The target is the tRNA threonylcarbamoyladenosine biosynthesis protein TsaE, from Bacteroidota.

Target sequence: MELTYTLQELPEIAGKVLSAATTKTLLFYGEMGVGKTTFINVLAKKLGVSEVMGSPTFSIVNEYELANDLLYHFDCYRIETEDEALDIGIEDYLDSGHWCFIEWPERIESLLPKDTTRIQLTKNQNGSRTVYIESL

Starting nanobody, numbered sequentially along the chain: QVQLVESGGGLVQAGGSLRLSCAASGSIDVIIEQGWYRQAPGKQRELVATIDDAGSTKYADSVKGRFTISRDNAKNTVYLQMNSLKPEDTAVYYCRHDLIPDDELREYWGQGTQVTVSS

The two are predicted to dock like this:
């Protein structure tokens, strides 16, 4: 699935992306500044997270409550080795059955489960964004 | 810069009604969610009602059927109609807006308006 959208359309597009997701582990790809964290925040609001999420760049993972579920938000940007991810217990989060939104998933490629939803963001020259969704 | 101003609070007898308003000033480019929260003395702030970008609403169980959230986008104003008020509804009521004014999702809060329900 591929959708091009403006910032005004972001809430509608986030709803479509969430409906298209086939897993609860969402991997977010895109260059720095493409708007991954904003997209993630809007997705989280659609799931029912009450908090506005900050990027967990230093903490690596933050946890957010849902009515009958949890959301784990990861930022793997600062991870240099897979041992660092193992030290925070990332496999327990991935195996929990709860939502996992992962920025910079390429830093932990060998630790990712087989069943994931890949989300690629690009910023177009006219200021619009394109989102590509693929389930593996 | 977005600022939120609540109005419509006050003292009311049990069984009465109040209508809270939350007017937003500044540029409101993208609305993600708007809502009302309340905090009674000695208690944690709790959700009362929300309305999202598509107009879908959610309510706390304690207010369902009595309270209605609505908005007027032309006035940048969100309302809470509170009917059949009970003494346990006494609290400071805060409006909250989750907006994207400049590519980042931000939460904005009003300063609060007191609602007191006498028995």
């Amino acid at each position: 699935m591929e959708l091009t959208y403006t910032l005004q359309e972001l809430p509608e597009i986030a709803g479509k992306v969430l409906s298209a997701a086939t897993t609860k582990t969402l991997l977010f790809y895109g260059e720095m500044g493409v708007g991954k964290t904003t997209f993630i925040n809007v997705l989280a609001k659609k799931l029912g997270v009450s908090e506005v999420m900050g990027s967990p760049t230093f903490s690596i993972v933050n946890e957010y409550e849902l009515a009958n579920d949890l959301l784990y938000h990861f930022d793997c940007y600062r991870i240099e080795t897979e041992d660092e991810a193992l030290d925070i217990g990332i496999e327990d989060y991935l195996d929990s059955g709860h939502w996992c939104f992962i920025e910079w998933p390429e830093r932990i490629e060998s630790l990712l489960p087989k069943d994931t939803t890949r989300i690629q963001l690009t910023k177009n020259q006219n200021g619009s964004r394109t989102v590509y969704i693929e389930s593996l | 810069q977005v600022q939120l101003v609540e109005s419509g609070g006050g003292l009311v007898q049990a069984g009465g009604s109040l209508r809270l308003s939350c007017a937003a000033s500044g540029s409101i480019d993208v609305i993600i969610e708007q809502g009302w929260y309340r905090q009674a003395p000695g208690k944690q702030r709790e959700l009362v009602a929300t309305i999202d970008d598509a107009g879908s609403t959610k309510y706390a169980d304690s207010v369902k059927g009595r309270f209605t959230i609505s908005r007027d986008n032309a006035k940048n104003t969100v309302y809470l109609q509170m009917n059949s008020l009970k003494p346990e509804d006494t609290a400071v009521y805060y409006c909250r807006h989750d907006l994207i004014p400049d590519d980042e999702l931000r939460e904005y809060w009003g300063q609060g308006t007191q609602v007191t329900v006498s028995s």

All structures and effects on binding described here were predicted by computer rather than measured.

The first step was R96M+I100Q, both in the binder's CDR3. R96 donated a hydrogen bond to the backbone of target S50, despite lying near the like-charged K45, and I100 rested against target L7. The variant ranked far lower than the starting design, and the model could not place it reliably. Methionine cannot make arginine's hydrogen bond and glutamine is a polar substitute for isoleucine, so either change may have been responsible.

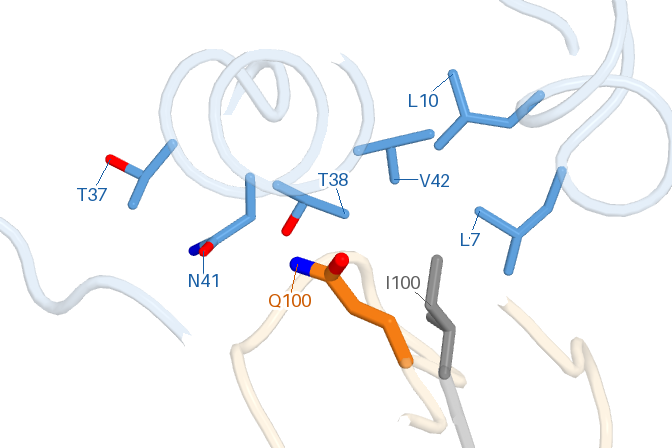
I100Q laid onto the earlier pose near target L7, L10 and T38, with the old side chain in gray, the new one in orange and target residues in blue. These views use one predicted model apiece and draw its polar contacts as dashes; the discussion ignores those that don't recur across predictions.

Next came K58D+L105T. The binder's K58, in CDR2, only grazed target G48, whereas L105, in CDR3, lay against target N41 and V52. This pair was much less likely to bind, by the model, and yielded no trustworthy complex. The smaller threonine may have covered too little surface, although the charge reversal at 58 could also have contributed.

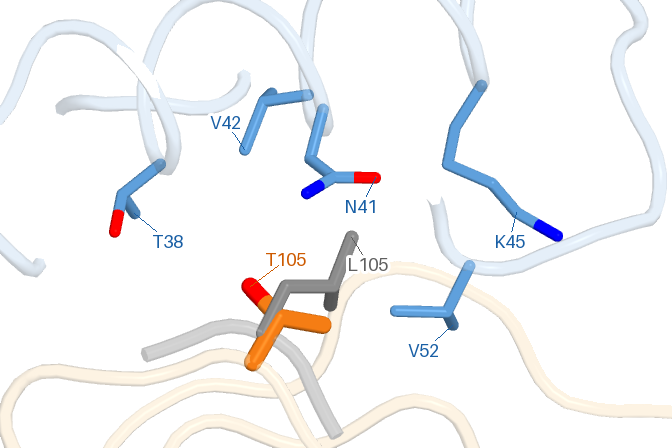
L105T laid onto the earlier pose, with target N41, K45 and V52.

D29E+L105F was also made from the starting design. The binder's D29, in CDR1, had a backbone hydrogen bond with target Q8, and L105 again began beside N41 and V52. The variant ranked higher and became the parent sequence. E29 kept the bond to Q8, while F105 met target T38, N41, K45 and M53 and added a backbone hydrogen bond with T38. Elsewhere, the binder's R96 and E107 gained hydrogen bonds to the backbone of target E51 and M53, respectively, and I100 reached T38. A broad aromatic ring plausibly suits this patch of helix and loop, though its effect was not separated from that of D29E.

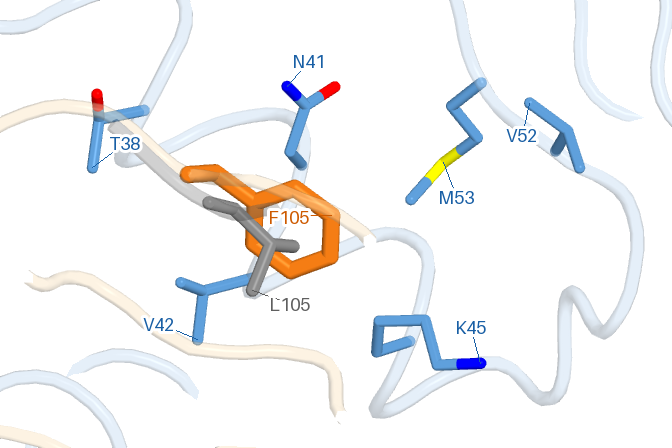
L105F among target T38, N41, V42, K45, V52 and M53.

The fourth step combined I32L+D103G. In CDR1, I32 sat against target P11, V42 and K45; in CDR3, D103 touched target L7 and had a backbone hydrogen bond with T38. The design ranked far worse. L32 kept the same neighbors and G103 kept the hydrogen bond, but the contact with L7 vanished, as did the links from binder E29 to Q8 and from I100 to T38. Glycine may have loosened CDR3, or leucine's different branching may have fitted less well.

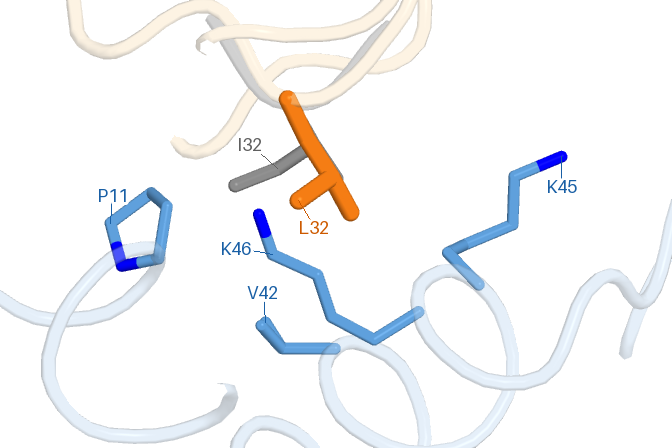
I32L beside target P11, V42, K45 and K46.

D103E changed that same aspartate, next to target L7 and T38, on its own. The mutation was expected to enhance affinity and was carried forward. E103 preserved both interactions and formed salt bridges with K123 and R129 on the target's strands. One extra methylene apparently brought the carboxylate within reach of these positive charges, outweighing the renewed loss of the bond between binder E29 and target Q8.

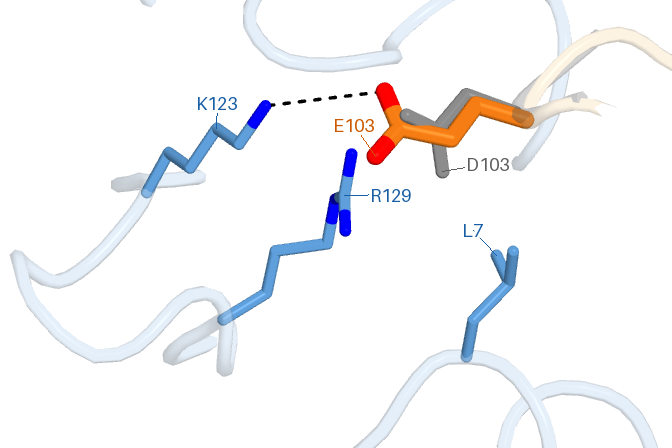
D103E with target L7, K123 and R129.

Q34R+E107T followed. The binder's Q34, in CDR1, had no lasting contact with the target, while E107, in CDR3, touched target V52 and hydrogen-bonded to the backbone of M53. The result ranked better, and both mutations joined the parent sequence. R34 likewise made no lasting contact, and T107 stayed against V52 without the hydrogen bond. The contacts offer no clear explanation for the gain.

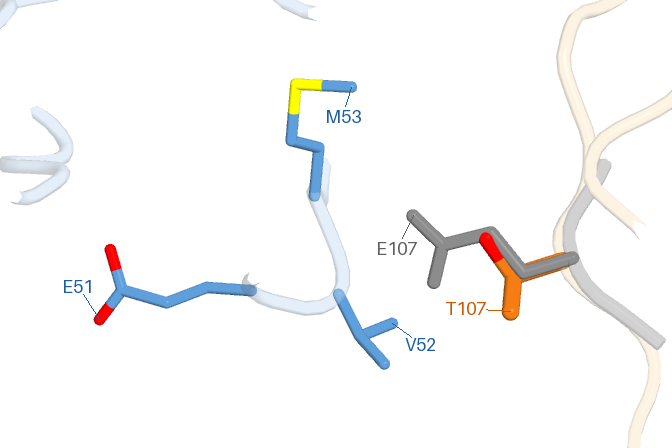
E107T beside target E51, V52 and M53.

The seventh step was E29D+P101A+E104R. By now the binder's E29 only brushed target L7 and Q8. In CDR3, P101 had no persistent partner and E104 just grazed target T38. By the model, this variant was more likely to bind, so it became the parent sequence. Restored to aspartate, residue 29 settled against L7 and regained the backbone hydrogen bond with Q8, while binder V30 let go of L7. A101 and R104 engaged the target no more than their predecessors had. The shorter acid may have seated CDR1 better, but indirect effects from CDR3 cannot be excluded.

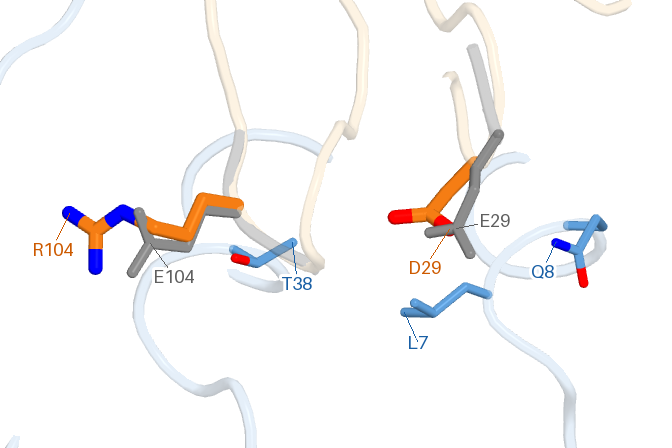
E29D and E104R with target L7, Q8 and T38.

D29Y+E33Y put aromatic rings into CDR1, where D29 met target L7 and Q8 and E33 formed a salt bridge with target K45. The variant ranked lower and was set aside. Y29 touched L7 without the bond to Q8, and Y33 lay against K45 and S50 without the salt bridge. Binder R96, I100 and F105 picked up contacts with V52, L10 and T38, respectively, but the extra packing seemingly could not make up for the lost polar interactions.

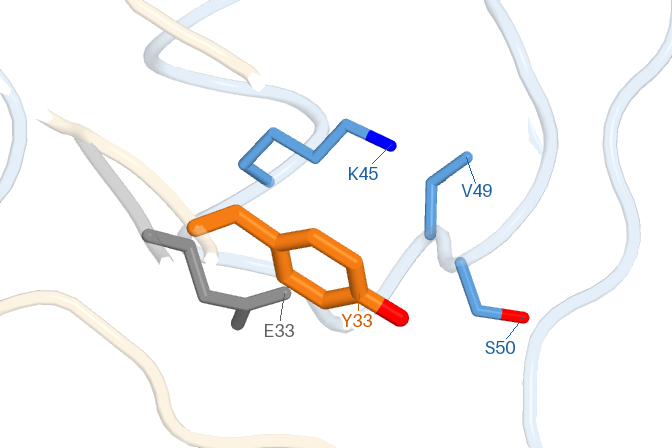
E33Y near target K45, V49 and S50.

In R104E+T107P, the binder residues replaced were R104, at the fringe of target T38, and T107, against target V52. These mutations were expected to reduce affinity and were not kept. E104 remained peripheral and P107 lost hold of V52. Binder F105 traded M53 for V52, and D29 lost its bond to Q8. Proline may have distorted the end of CDR3, though undoing the earlier charge reversal at 104 could also have mattered.

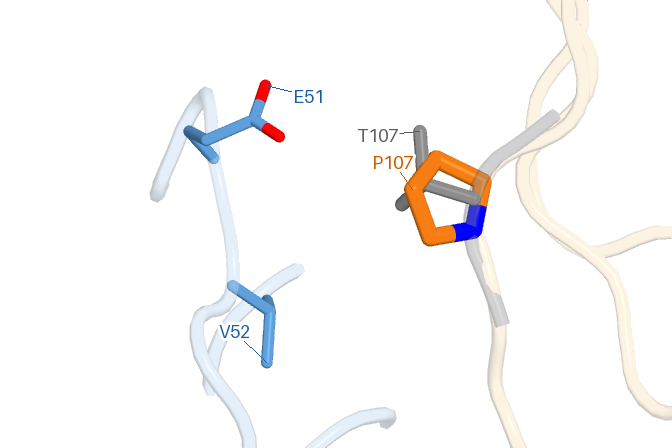
T107P next to target E51 and V52.

The tenth step, E103S+F105H, stayed within CDR3. E103 met target L7 and T38 and paired with K123 and R129, while F105 now covered target N41, V42, K45 and M53. The design ranked far below the parent sequence, with no dependable binding arrangement. Serine is short and uncharged, and histidine is smaller and more polar than phenylalanine, so both the salt bridges and the nonpolar packing were probably compromised.

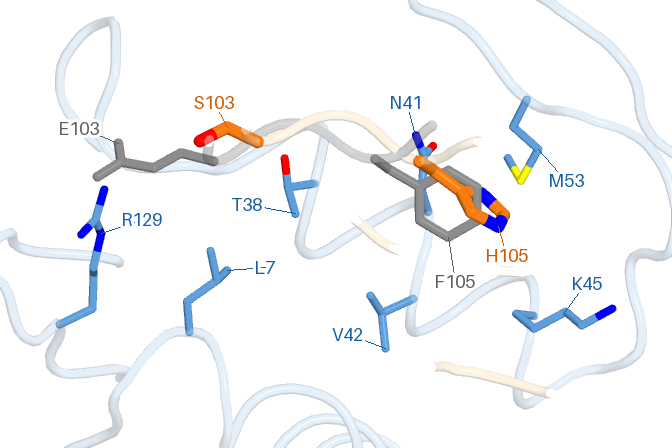
F105H and E103S with target L7, T38, N41, V42, K45, M53 and R129.

R96K was a single mutation of the binder arginine that hydrogen-bonded to the backbone of target S50, close to K45. It ranked worse, so arginine stayed. K96 kept both the hydrogen bond and the like-charge encounter, which leaves the drop unexplained by contacts. Arginine's longer reach and flat guanidinium group may offer a geometry that lysine cannot match.

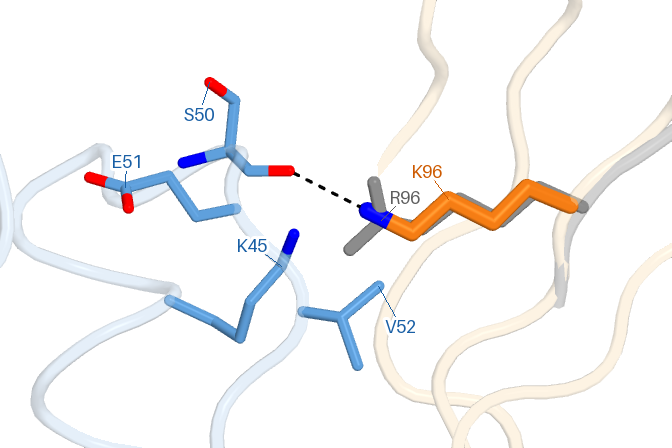
R96K with target K45, S50, E51 and V52.

Then came D98G+F105T. In CDR3, D98 formed a salt bridge with target K45, and F105 lay across that same lysine as well as N41, V42 and M53. The variant was far less likely to bind, by the model, which found no convincing placement for it. Removing an acid and a ring together probably left K45 poorly complemented, although their separate costs are unknown.

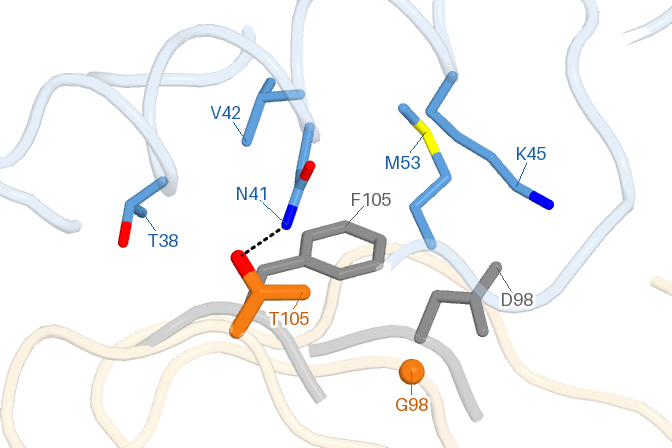
F105T and D98G around target T38, N41, V42, K45 and M53.

D29S+R104Y altered the binder's D29, which touched target L7 and had the backbone bond with Q8, and R104, which skimmed target T38. It ranked about level with the parent sequence, which was retained. S29 made only glancing contact with L7 and Q8, and Y104 remained marginal. Either both positions tolerated these changes or a loss at one offset a gain at the other.

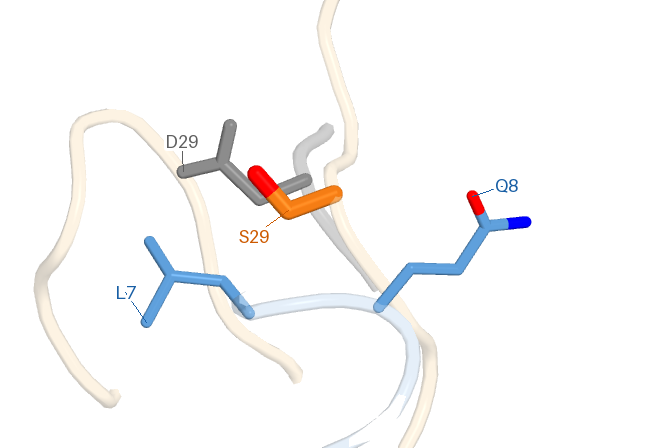
D29S beside target L7 and Q8.

The fourteenth step was V30T+R96Y. V30, in CDR1, rested on target Q8 and P11, and R96 supplied the hydrogen bond to the backbone of target S50. The pair was expected to reduce affinity sharply. T30 kept valine's contacts, but Y96 had no stable partner on the target. Binder Y37 took up a hydrogen bond to the S50 backbone, and T107 left V52. Losing arginine fits the earlier results at 96, though a hydroxyl beside the nonpolar P11 may have added to the cost.

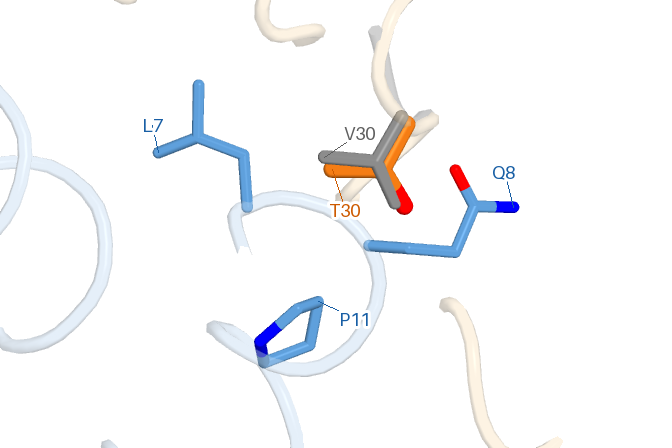
V30T with target L7, Q8 and P11.

I32F+F105H changed binder residues that shared target V42 and K45, with I32 also touching P11 and F105 also touching N41 and M53. The variant ranked much lower, and its position on the target was too uncertain to interpret. A ring at 32 may have crowded the helices, while histidine at 105 again offered a more polar surface than phenylalanine.

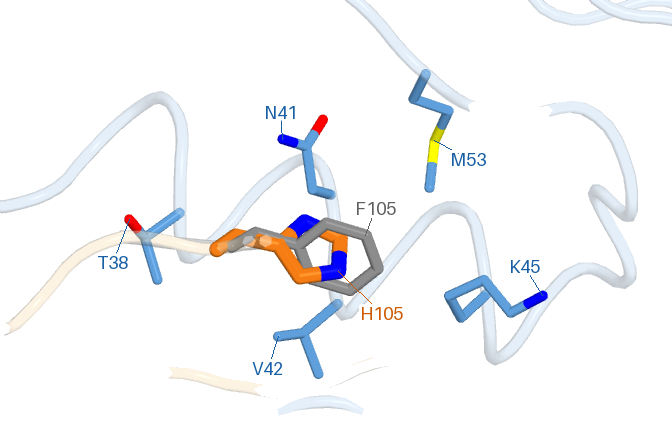
F105H laid onto the earlier pose, among target T38, N41, V42, K45 and M53.

D29S+T107I replaced the binder aspartate at target L7 and Q8 and the threonine at target V52. By the model, this design was less likely to bind, and it was dropped. S29 again only brushed its neighbors, I107 stayed against V52, and binder I100 gained contact with target L10. Since D29S had been neutral alongside R104Y, isoleucine may be the poorer fit at 107, unless Y104 had been masking a cost of serine.

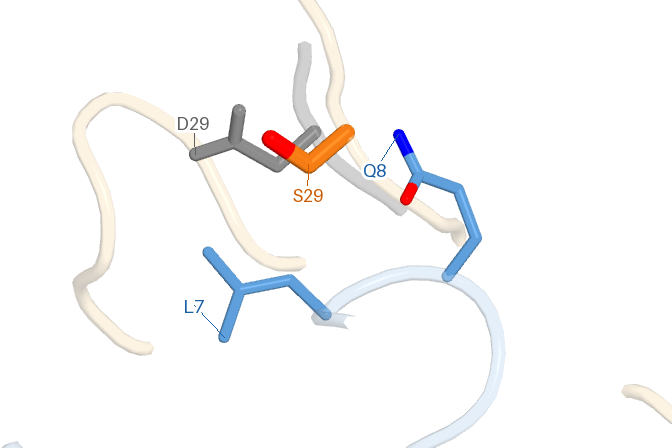
D29S near target L7 and Q8.

The seventeenth step was D53A+D98R+F105P. The binder's D53, in CDR2, touched target P11 and formed a salt bridge with K46; D98 paired with target K45; and F105 covered N41, V42, K45 and M53. The variant ranked far worse, and no reliable complex emerged. It removed the acids facing both lysines, put a positive charge near K45 and swapped the aromatic ring for proline, any of which could have been damaging.

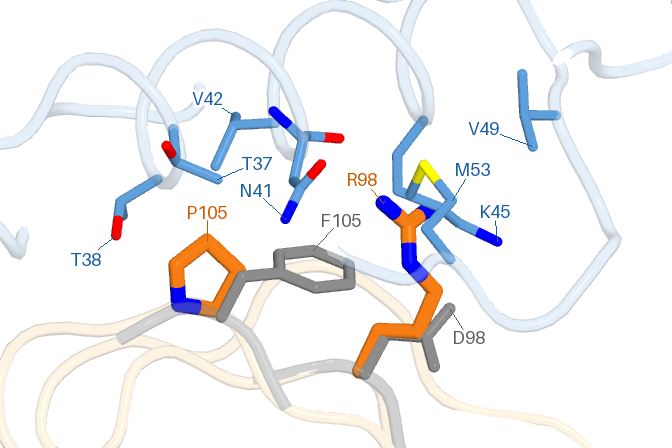
F105P and D98R laid onto the earlier pose, with target N41, V42, K45 and M53.

The best design overall was the one from the seventh step. It ranked far higher than the start and had a confidently predicted interface. It carried Q34R+P101A+D103E+E104R+L105F+E107T, with position 29 back at its original aspartate.

Final sequence: QVQLVESGGGLVQAGGSLRLSCAASGSIDVIIERGWYRQAPGKQRELVATIDDAGSTKYADSVKGRFTISRDNAKNTVYLQMNSLKPEDTAVYYCRHDLIADERFRTYWGQGTQVTVSS

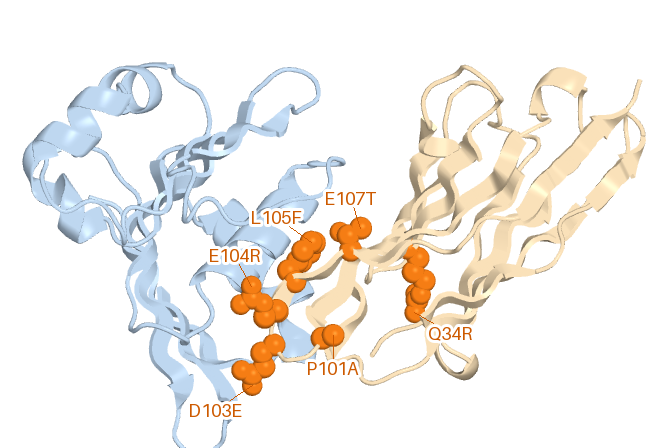
The final complex, with the target in pale blue, the binder in pale orange and the side chains that differ from the start as orange spheres.

Against this target, the predictions favor acidic side chains facing its positive charges. Binder E33 and D98 paired with target K45, D53 with K46, and E103 with K123 and R129. The clearest evidence was at 103, where glutamate alone outranked the shorter aspartate. Every variant that replaced one of these acids with a non-acidic residue fell behind, though always in company with other mutations.

Between those charges, the predictions favor nonpolar packing: phenylalanine at binder position 105 over target N41, V42, K45 and M53, isoleucine at 32 against P11, V42 and K45, valine at 30 against Q8 and P11, and isoleucine at 100 beside T38. At the edges, they favor arginine at 96 for the target's S50 backbone, where even lysine ranked lower, along with aspartate at 29 by L7 and Q8 and threonine at 107 by V52. Position 104 made little contact and appeared more permissive.

The changes to avoid, judging mostly from combined mutations, are threonine, histidine or proline at 105, leucine or phenylalanine at 32, proline or isoleucine at 107, any of the tested replacements for R96, and trading a salt bridge for extra bulk.